Fitting a nanobody to a bacterial HigA antidote protein

A proline flanked by two arginines stood out in this binding site, a small nonpolar ring between long, positively charged side chains. Nearby lay a helical stretch bearing glutamates and isoleucines. The target was a bacterial addiction module antidote protein of the HigA family, and the binder was a nanobody.

Target sequence: MTVIIRKRRPTAPGEILIESILRPRGISISRFAEAVGCSRKHMSDIVNGKVRVEGNMAARIGKVLGTSAQVWINLQAAVDGFEAERAMRRWKPRMTFPPMDQAA

Starting nanobody: QVQLQESGGGLVQPGGSLRLSCAASGRTLEKISPSWFRQAPGKEREFVATAIWSINLTFYADSVQGRFTVSRDNAKNTVYLQMNSLKPEDTAVYYCAIYQKDEYGEGQRYWGQGTQVTVSS

Here is the predicted structure of the unmutated complex.
């Protein structure tokens, strides 16, 4: 049994796209860019994690691959959440409102 | 350092079924993206299926859609390919491959040695 300790950055949507879909299926970055209607440079930036996958692009990717847009939005949101929590490690709230269940 | 071993291949009649297994050893398969490929004699290796468990998404080649199913058993570190309604054109050596990040965050793809599936009357 493997114990998962969440210390690592979630896999970005671009990495899922290139490593789990495009490369196994033999789909080049250029052909996929053509399919979604963006430049090869933009798609390269997406798969290398330099550009976020936002709603418009998530919808295009979903239509091309036969998935929902939400799949790609959720993958990006996991990365965004990780980055936000790391960026806010030193930020301190002026006050808190903890959940009542935990306060009981 | 991940080692993959396919098994479950064999000779089967058209319309029959087989279940291939891909057992992993070495590092754990915590967040795997397994893919299945096949290579028929004289042809290039072709995509069969890929699964991305973290987002509950699976893709199949058109030629196997509706007949093949990918699944896993996390306790056994094993991925399966259930092949139903087999046809002579499914005859090939079947390979599994697993993409996984190492401890430094770099992706590595690991391949098995293959298992023969022969569909013949």
């Amino acid at each position: 049994m493997t114990v998962i300790i969440r210390k690592r950055r979630p896999t970005a949507p671009g990495e899922i796209l290139i490593e789990s879909i495009l490369r196994p299926r033999g789909i080049s970055i250029s052909r996929f860019a053509e399919a979604v209607g963006c430049s090869r440079k933009h798609m390269s930036d997406i798969v290398n994690g330099k550009v976020r996958v936002e709603g418009n692009m998530a919808a295009r990717i979903g239509k091309v691959l036969g998935t929902s847009a939400q799949v790609w939005i959720n993958l990006q949101a996991a990365v965004d959440g990780f980055e936000a929590e790391r960026a806010m490690r030193r930020w301190k709230p002026r006050m808190t409102f903890p959940p009542m269940d935990q306060a009981a | 350092q991940v080692q993959l071993q396919e098994s479950g291949g064999g000779l089967v009649q058209p319309g029959g079924s087989l279940r291939l297994s891909c057992a992993a050893s070495g590092r754990t398969l915590e967040k795997i993206s397994p893919s299945w490929f096949r290579q028929a004699p004289g042809k290039e290796r072709e995509f069969v299926a890929t699964a991305i468990w973290s987002i509950n998404l699976t893709f199949y080649a058109d030629s196997v859609q509706g007949r093949f199913t990918v699944s896993r058993d996390n306790a056994k570190n094993t991925v399966y390919l259930q092949m139903n309604s087999l046809k002579p054109e499914d005859t090939a050596v079947y390979y599994c491959a697993i993409y996984q990040k190492d401890e430094y965050g770099e992706g590595q793809r690991y391949w098995g040695q293959g298992t023969q599936v022969t569909v013949s009357s």

Every structure and effect described here came from a computational prediction, with nothing measured. Residues are numbered sequentially along each chain, without an antibody numbering scheme. All mutations were in the nanobody, and each variant was built on and compared with the baseline, the best design up to that point.

For the variant with serine 54 to valine and glutamate 106 to lysine, predicted affinity improved. In the binder's CDR2 loop, Ser54 had made no stable contact, whereas valine grazed the target's Ile16 and Leu75. Position 106, in CDR3, had no lasting contact either way. A greasier side chain plausibly suited those nonpolar neighbors, though the credit could not be divided. Both mutations entered the baseline.

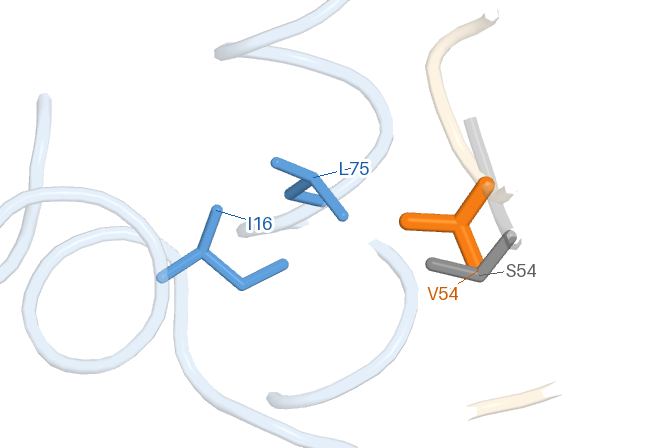
Serine 54 to valine, with the old side chain in gray, the new one in orange, and the target's Ile16 and Leu75 in blue. Here and below, any dashes link polar atoms that lie close in one sampled model; only those that persist from model to model count as bonds in the text.

Lysine 31 to threonine with tyrosine 99 to proline gave a binder predicted to be looser than the baseline. In CDR1, Thr31 brushed the target's Thr11, where lysine had sat near the like-charged Arg6. In CDR3, Tyr99 had hydrogen-bonded to the target's Glu15 and leaned on both Glu15 and Glu19. Proline, lacking a hydrogen-bond donor, kept only Glu19. The binder shifted, and its Lys101 lost a salt bridge to Glu15.

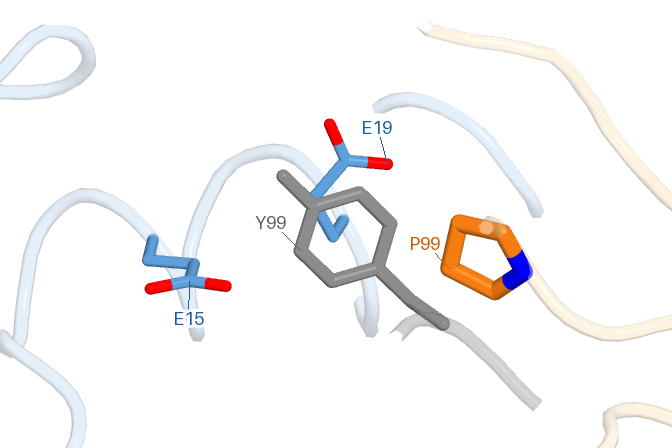
Tyrosine 99 to proline, with the target's Glu15 and Glu19.

Compared with the baseline, the binder carrying serine 33 to asparagine showed essentially no change in computed affinity. This CDR1 serine had only skimmed the target's Ser20 in the baseline model, while asparagine rested against it and formed a hydrogen bond. The closer contact brought no clear benefit, and serine stayed.

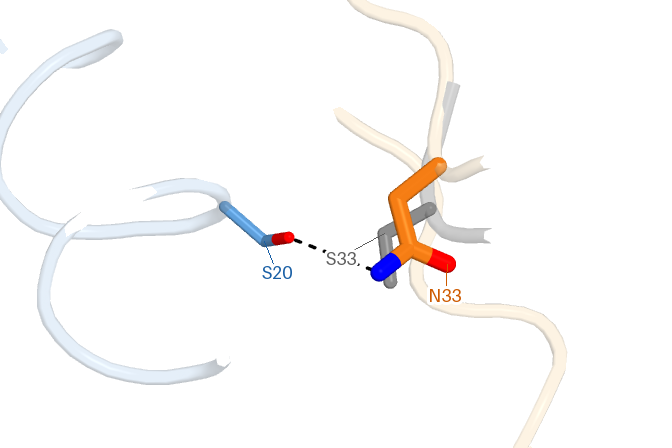
Serine 33 to asparagine, with the target's Ser20.

Lysine 31 to tyrosine with aspartate 102 to threonine was a predicted gain for binding. Tyr31 found no steady partner, and Thr102 in CDR3 lightly touched the target's Arg8, which aspartate had not. However, the binder's Lys31 was gone from beside the target's Arg6, and its Arg27 no longer lay near Arg8. Reduced repulsion between positive charges may have helped. Both mutations were kept.

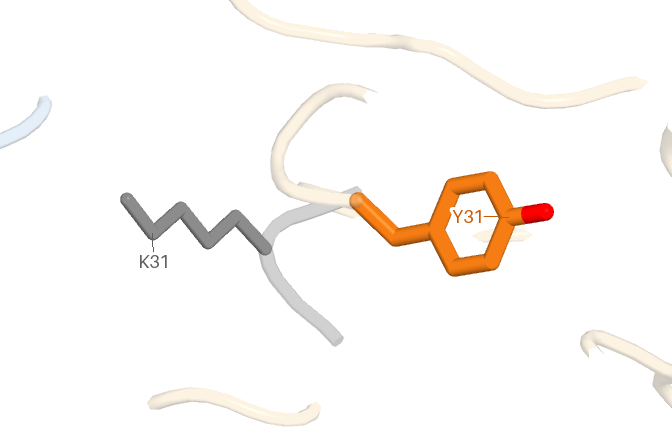
Lysine 31 to tyrosine, with the old binder laid onto the new pose and no target residue close enough to draw.

Once serine 33 to histidine and glutamate 103 to tyrosine were in the sequence, modelled affinity was lower. Histidine preserved serine's hydrogen bond and packing with the target's Ser20. In CDR3, Tyr103 lay against the target's Lys7 and Arg8, where glutamate had just reached Arg8, and the binder's Ile55 picked up the target's Trp72. These contacts did not explain the decline, although removing a negative charge beside a basic stretch may have mattered.

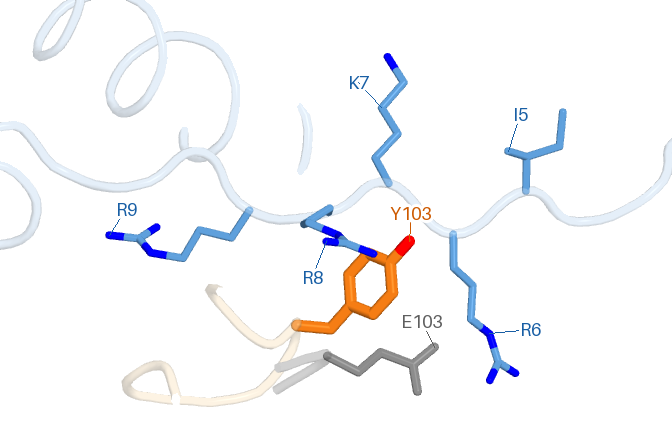
Glutamate 103 to tyrosine, with the target's Ile5, Arg6, Lys7, Arg8 and Arg9.

For the variant with leucine 29 to tyrosine and tyrosine 99 to glutamine, predicted affinity fell sharply. Tyr29 gave CDR1 a new contact with the target's Arg8. Gln99 hydrogen-bonded to the target's Glu19 but gave up Glu15, and the binder moved. Although its Thr102 and Glu103 found new partners, its Arg109 lost a salt bridge to Glu19. The fresh contacts apparently could not replace the original arrangement.

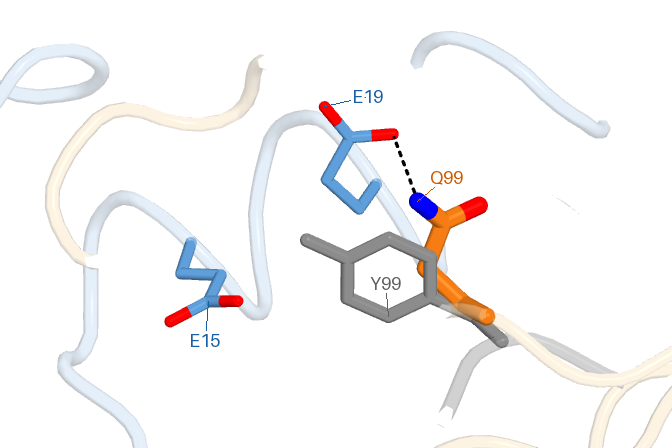
Tyrosine 99 to glutamine, with the target's Glu15 and Glu19.

Glycine 107 to valine came out looser than the baseline in the prediction. The backbone of this CDR3 glycine had hydrogen-bonded to the target's Glu15. Valine lost that bond and only grazed Glu19, while the binder's Tyr99 lost its hold on both glutamates. Having no side chain probably let the loop approach closely and left room for the tyrosine.

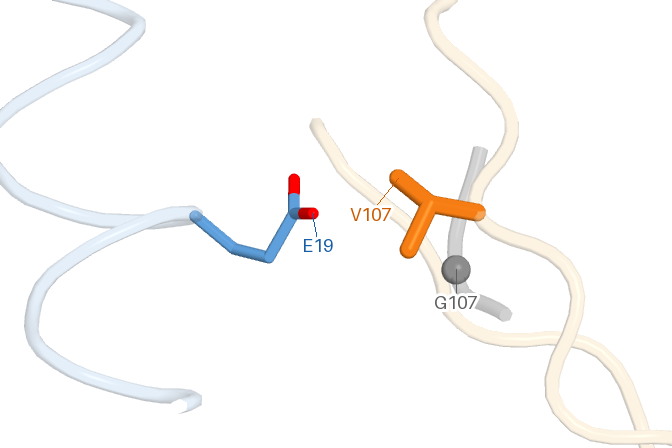
Glycine 107 to valine beside the target's Glu19, with the old binder laid onto the new pose.

Against the baseline, the binder carrying threonine 50 to lysine and isoleucine 52 to leucine showed a large loss of predicted affinity. In CDR2, Thr50 had hydrogen-bonded to the backbone of the target's Ser20, and Ile52 had nestled among Ile16, Ser20 and Ile21. The variant could not be placed reliably on the target. A long, charged lysine may have been hard to accommodate, but leucine's different branching could also have contributed.

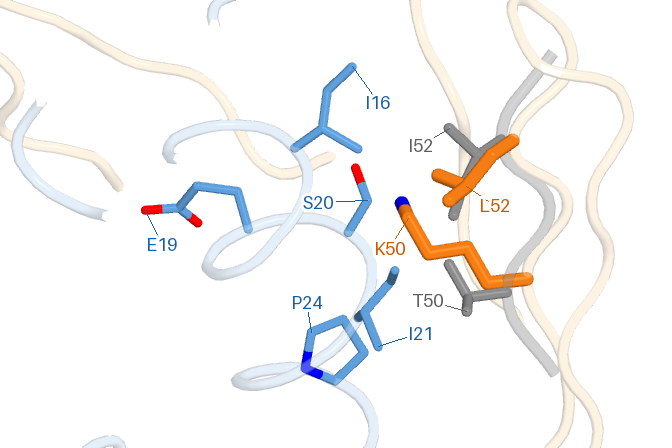
Threonine 50 to lysine and isoleucine 52 to leucine, laid onto the earlier design's pose, with the target's Ile16, Glu19, Ser20, Ile21 and Pro24.

Tyrosine 99 to lysine was a computed loss for binding. Lysine still touched the target's Glu19 but gave up tyrosine's hydrogen bond and packing with Glu15, which the binder's Ile32 now contacted. A positive charge might seem a natural match for glutamates, yet this lone mutation suggested that tyrosine's ring and hydroxyl were worth more.

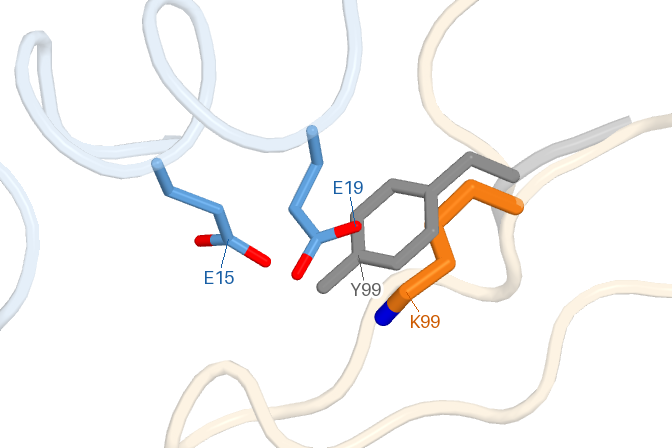
Tyrosine 99 to lysine, with the target's Glu15 and Glu19.

With threonine 28 to isoleucine and leucine 57 to isoleucine in place, expected affinity was higher. Position 28 in CDR1 had no stable contact before or after, and position 57 in CDR2 sat against the target's Thr67 in both forms. The contacts offered no clear explanation. The pair joined the baseline.

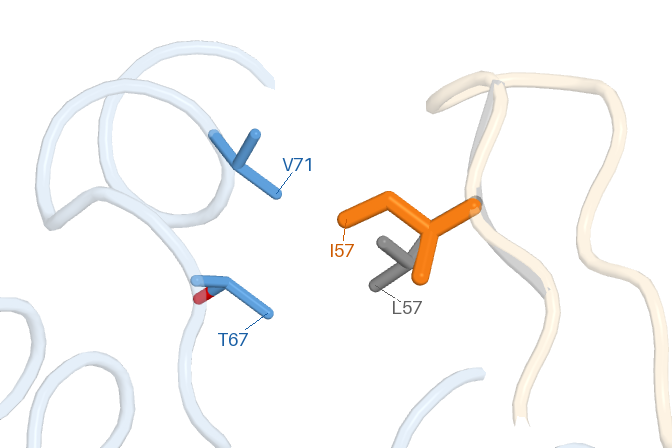
Leucine 57 to isoleucine, with the target's Thr67 and Val71.

For the variant with glutamate 30 to tryptophan and arginine 109 to lysine, modelled affinity dropped steeply. In CDR1, Trp30 pressed against the target's Arg8, which glutamate had merely brushed. In CDR3, Arg109 had held the target's Glu19 through a salt bridge and a hydrogen bond to its backbone, despite the nearby positive Arg23. Lysine only skimmed Glu19 and Pro24. Arginine's broad, forked tip may have been needed, though the tryptophan could share the blame.

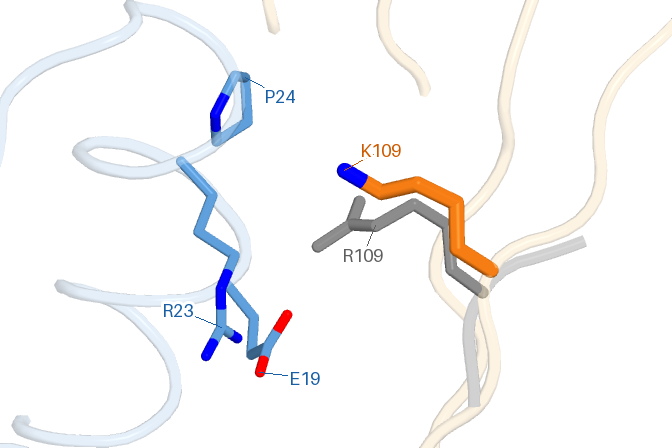
Arginine 109 to lysine, with the target's Glu19, Arg23 and Pro24.

Isoleucine 52 to arginine with lysine 101 to arginine was predicted to bind far more loosely than the baseline. Ile52 had sat against the target's Ile16 and Ile21, while Lys101 had touched Thr11 and formed a salt bridge with Glu15. No dependable pose emerged for the variant. Forcing a charge against isoleucines seemed the likelier problem, but neither mutation was tried alone.

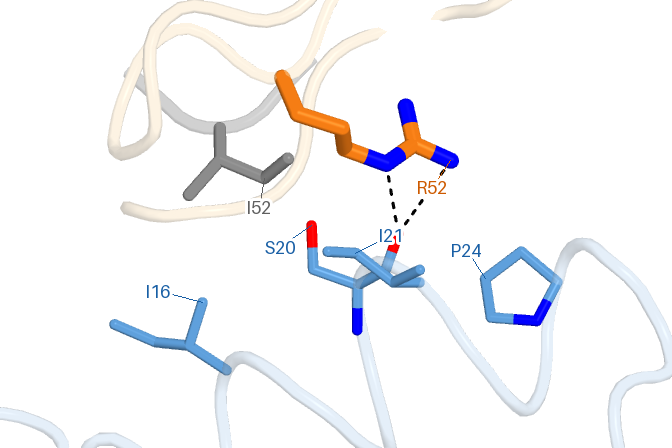
Isoleucine 52 to arginine, with the target's Ile16, Ser20, Ile21 and Pro24.

Relative to the baseline, the binder carrying phenylalanine 59 to leucine and tyrosine 99 to lysine showed a large loss of computed affinity. Phe59 in CDR2 had spanned the target's Ile21, Arg25 and Leu65, but leucine reached only Ile21. Lys99 formed a salt bridge with the target's Glu19, yet the pose shifted and both it and Lys101 let go of Glu15. Lys99 alone had cost less on an earlier baseline, hinting that the smaller leucine added to the damage.

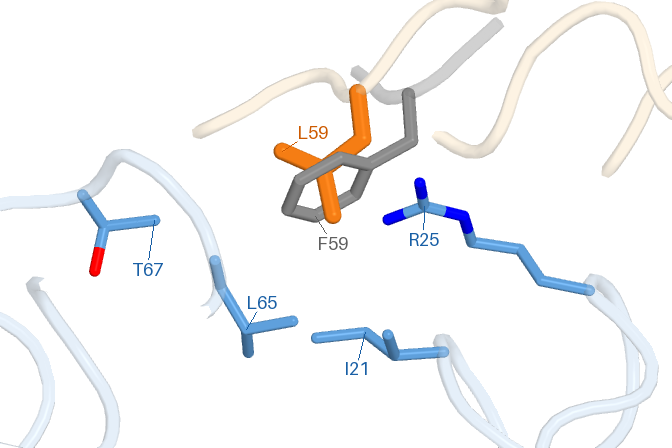
Phenylalanine 59 to leucine, with the target's Ile21, Arg25, Leu65 and Thr67.

Proline 34 to serine was a predicted gain for binding. Neither residue made steady contact from this CDR1 position, but things moved elsewhere. The binder's Val54 traded the target's Leu75 for Ile16, and its Lys101 exchanged the Glu15 salt bridge for hydrogen bonds to Thr11 and the backbone of Arg9. Removing proline's rigid ring may have let the loops settle differently. Serine was carried forward.

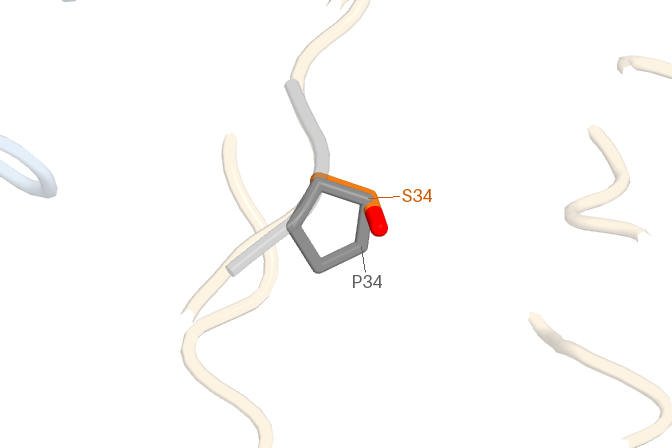
Proline 34 to serine, with no target residue close enough to draw.

Once isoleucine 32 to leucine and phenylalanine 59 to methionine were in, predicted affinity was about the same. In CDR1, Leu32 kept the target's Thr11 and added Ile16. Met59 retained Ile21 and Arg25 but lost Leu65, while the binder's Lys106 reached Glu15. Small gains and losses may have cancelled, and the baseline stood.

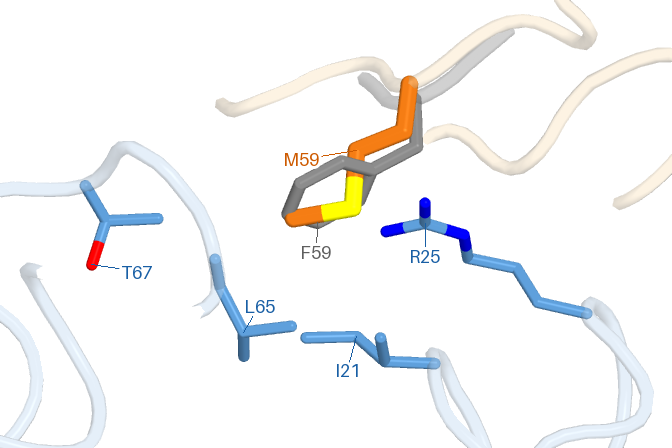
Phenylalanine 59 to methionine, with the target's Ile21, Arg25, Leu65 and Thr67.

For the variant with serine 34 to proline and tyrosine 104 to glycine, computed affinity declined. Neither position held the target before or after. The binder's Val54 returned from Ile16 to Leu75, its Ile32 left Thr11, and its Ser33 packed less closely with Ser20, though Ile52 gained Ile16 and Lys101 gained Glu15. The result fitted the earlier preference for serine at 34, although a more flexible CDR3 could also have contributed.

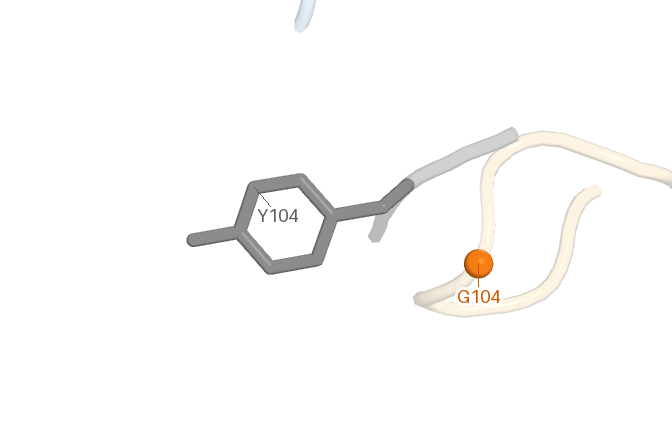
Tyrosine 104 to glycine, with the old binder laid onto the new pose and no target residue close enough to draw.

The best design overall carried Ile28, Tyr31, Ser34, Val54, Ile57, Thr102 and Lys106. It was predicted to bind far better than the starting nanobody, with a confidently modelled interface.

Final nanobody: QVQLQESGGGLVQPGGSLRLSCAASGRILEYISSSWFRQAPGKEREFVATAIWVINITFYADSVQGRFTVSRDNAKNTVYLQMNSLKPEDTAVYYCAIYQKTEYGKGQRYWGQGTQVTVSS

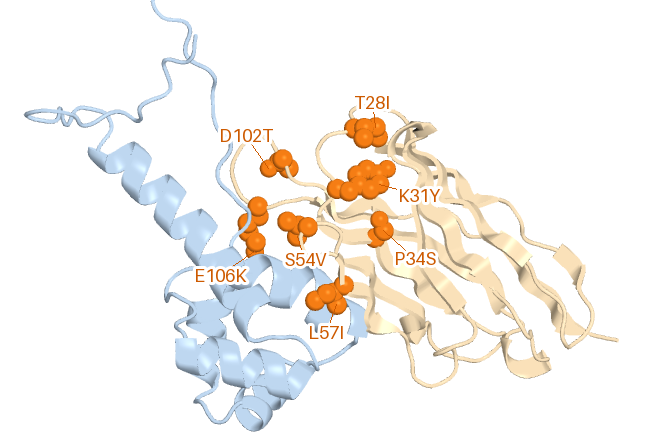
The final complex, with the target in pale blue, the binder in pale orange, and side chains that differ from the start as orange spheres.

The predictions favored a binder with a nonpolar face and a precisely shaped polar edge. On the nonpolar side, the binder's framework Phe37 and Phe47, never varied, covered the target's Pro24. Branched side chains at binder positions 52, 54, 55 and 57 met the target's Ile21, Ile16, Leu75, Val71 and Thr67, and position 59 suited a large hydrophobic residue reaching Ile21 and Arg25. On the polar side, the binder's small Ser33 and Thr50 hydrogen-bonded to the target's Ser20, and its Lys101 to Arg9 and Thr11. The target's Glu15 and Glu19 were best served by tyrosine at 99, glycine at 107 and arginine at 109, while serine was preferred over proline at 34.

The predictions argued against replacing Tyr99, even with a complementary charge, and against adding bulk at 107. With less certainty, since those mutations came in pairs, they also disfavored long charged residues at 50 and 52, lysine at 109, leucine at 59, and positive charge in CDR1 facing the target's Arg6 and Arg8.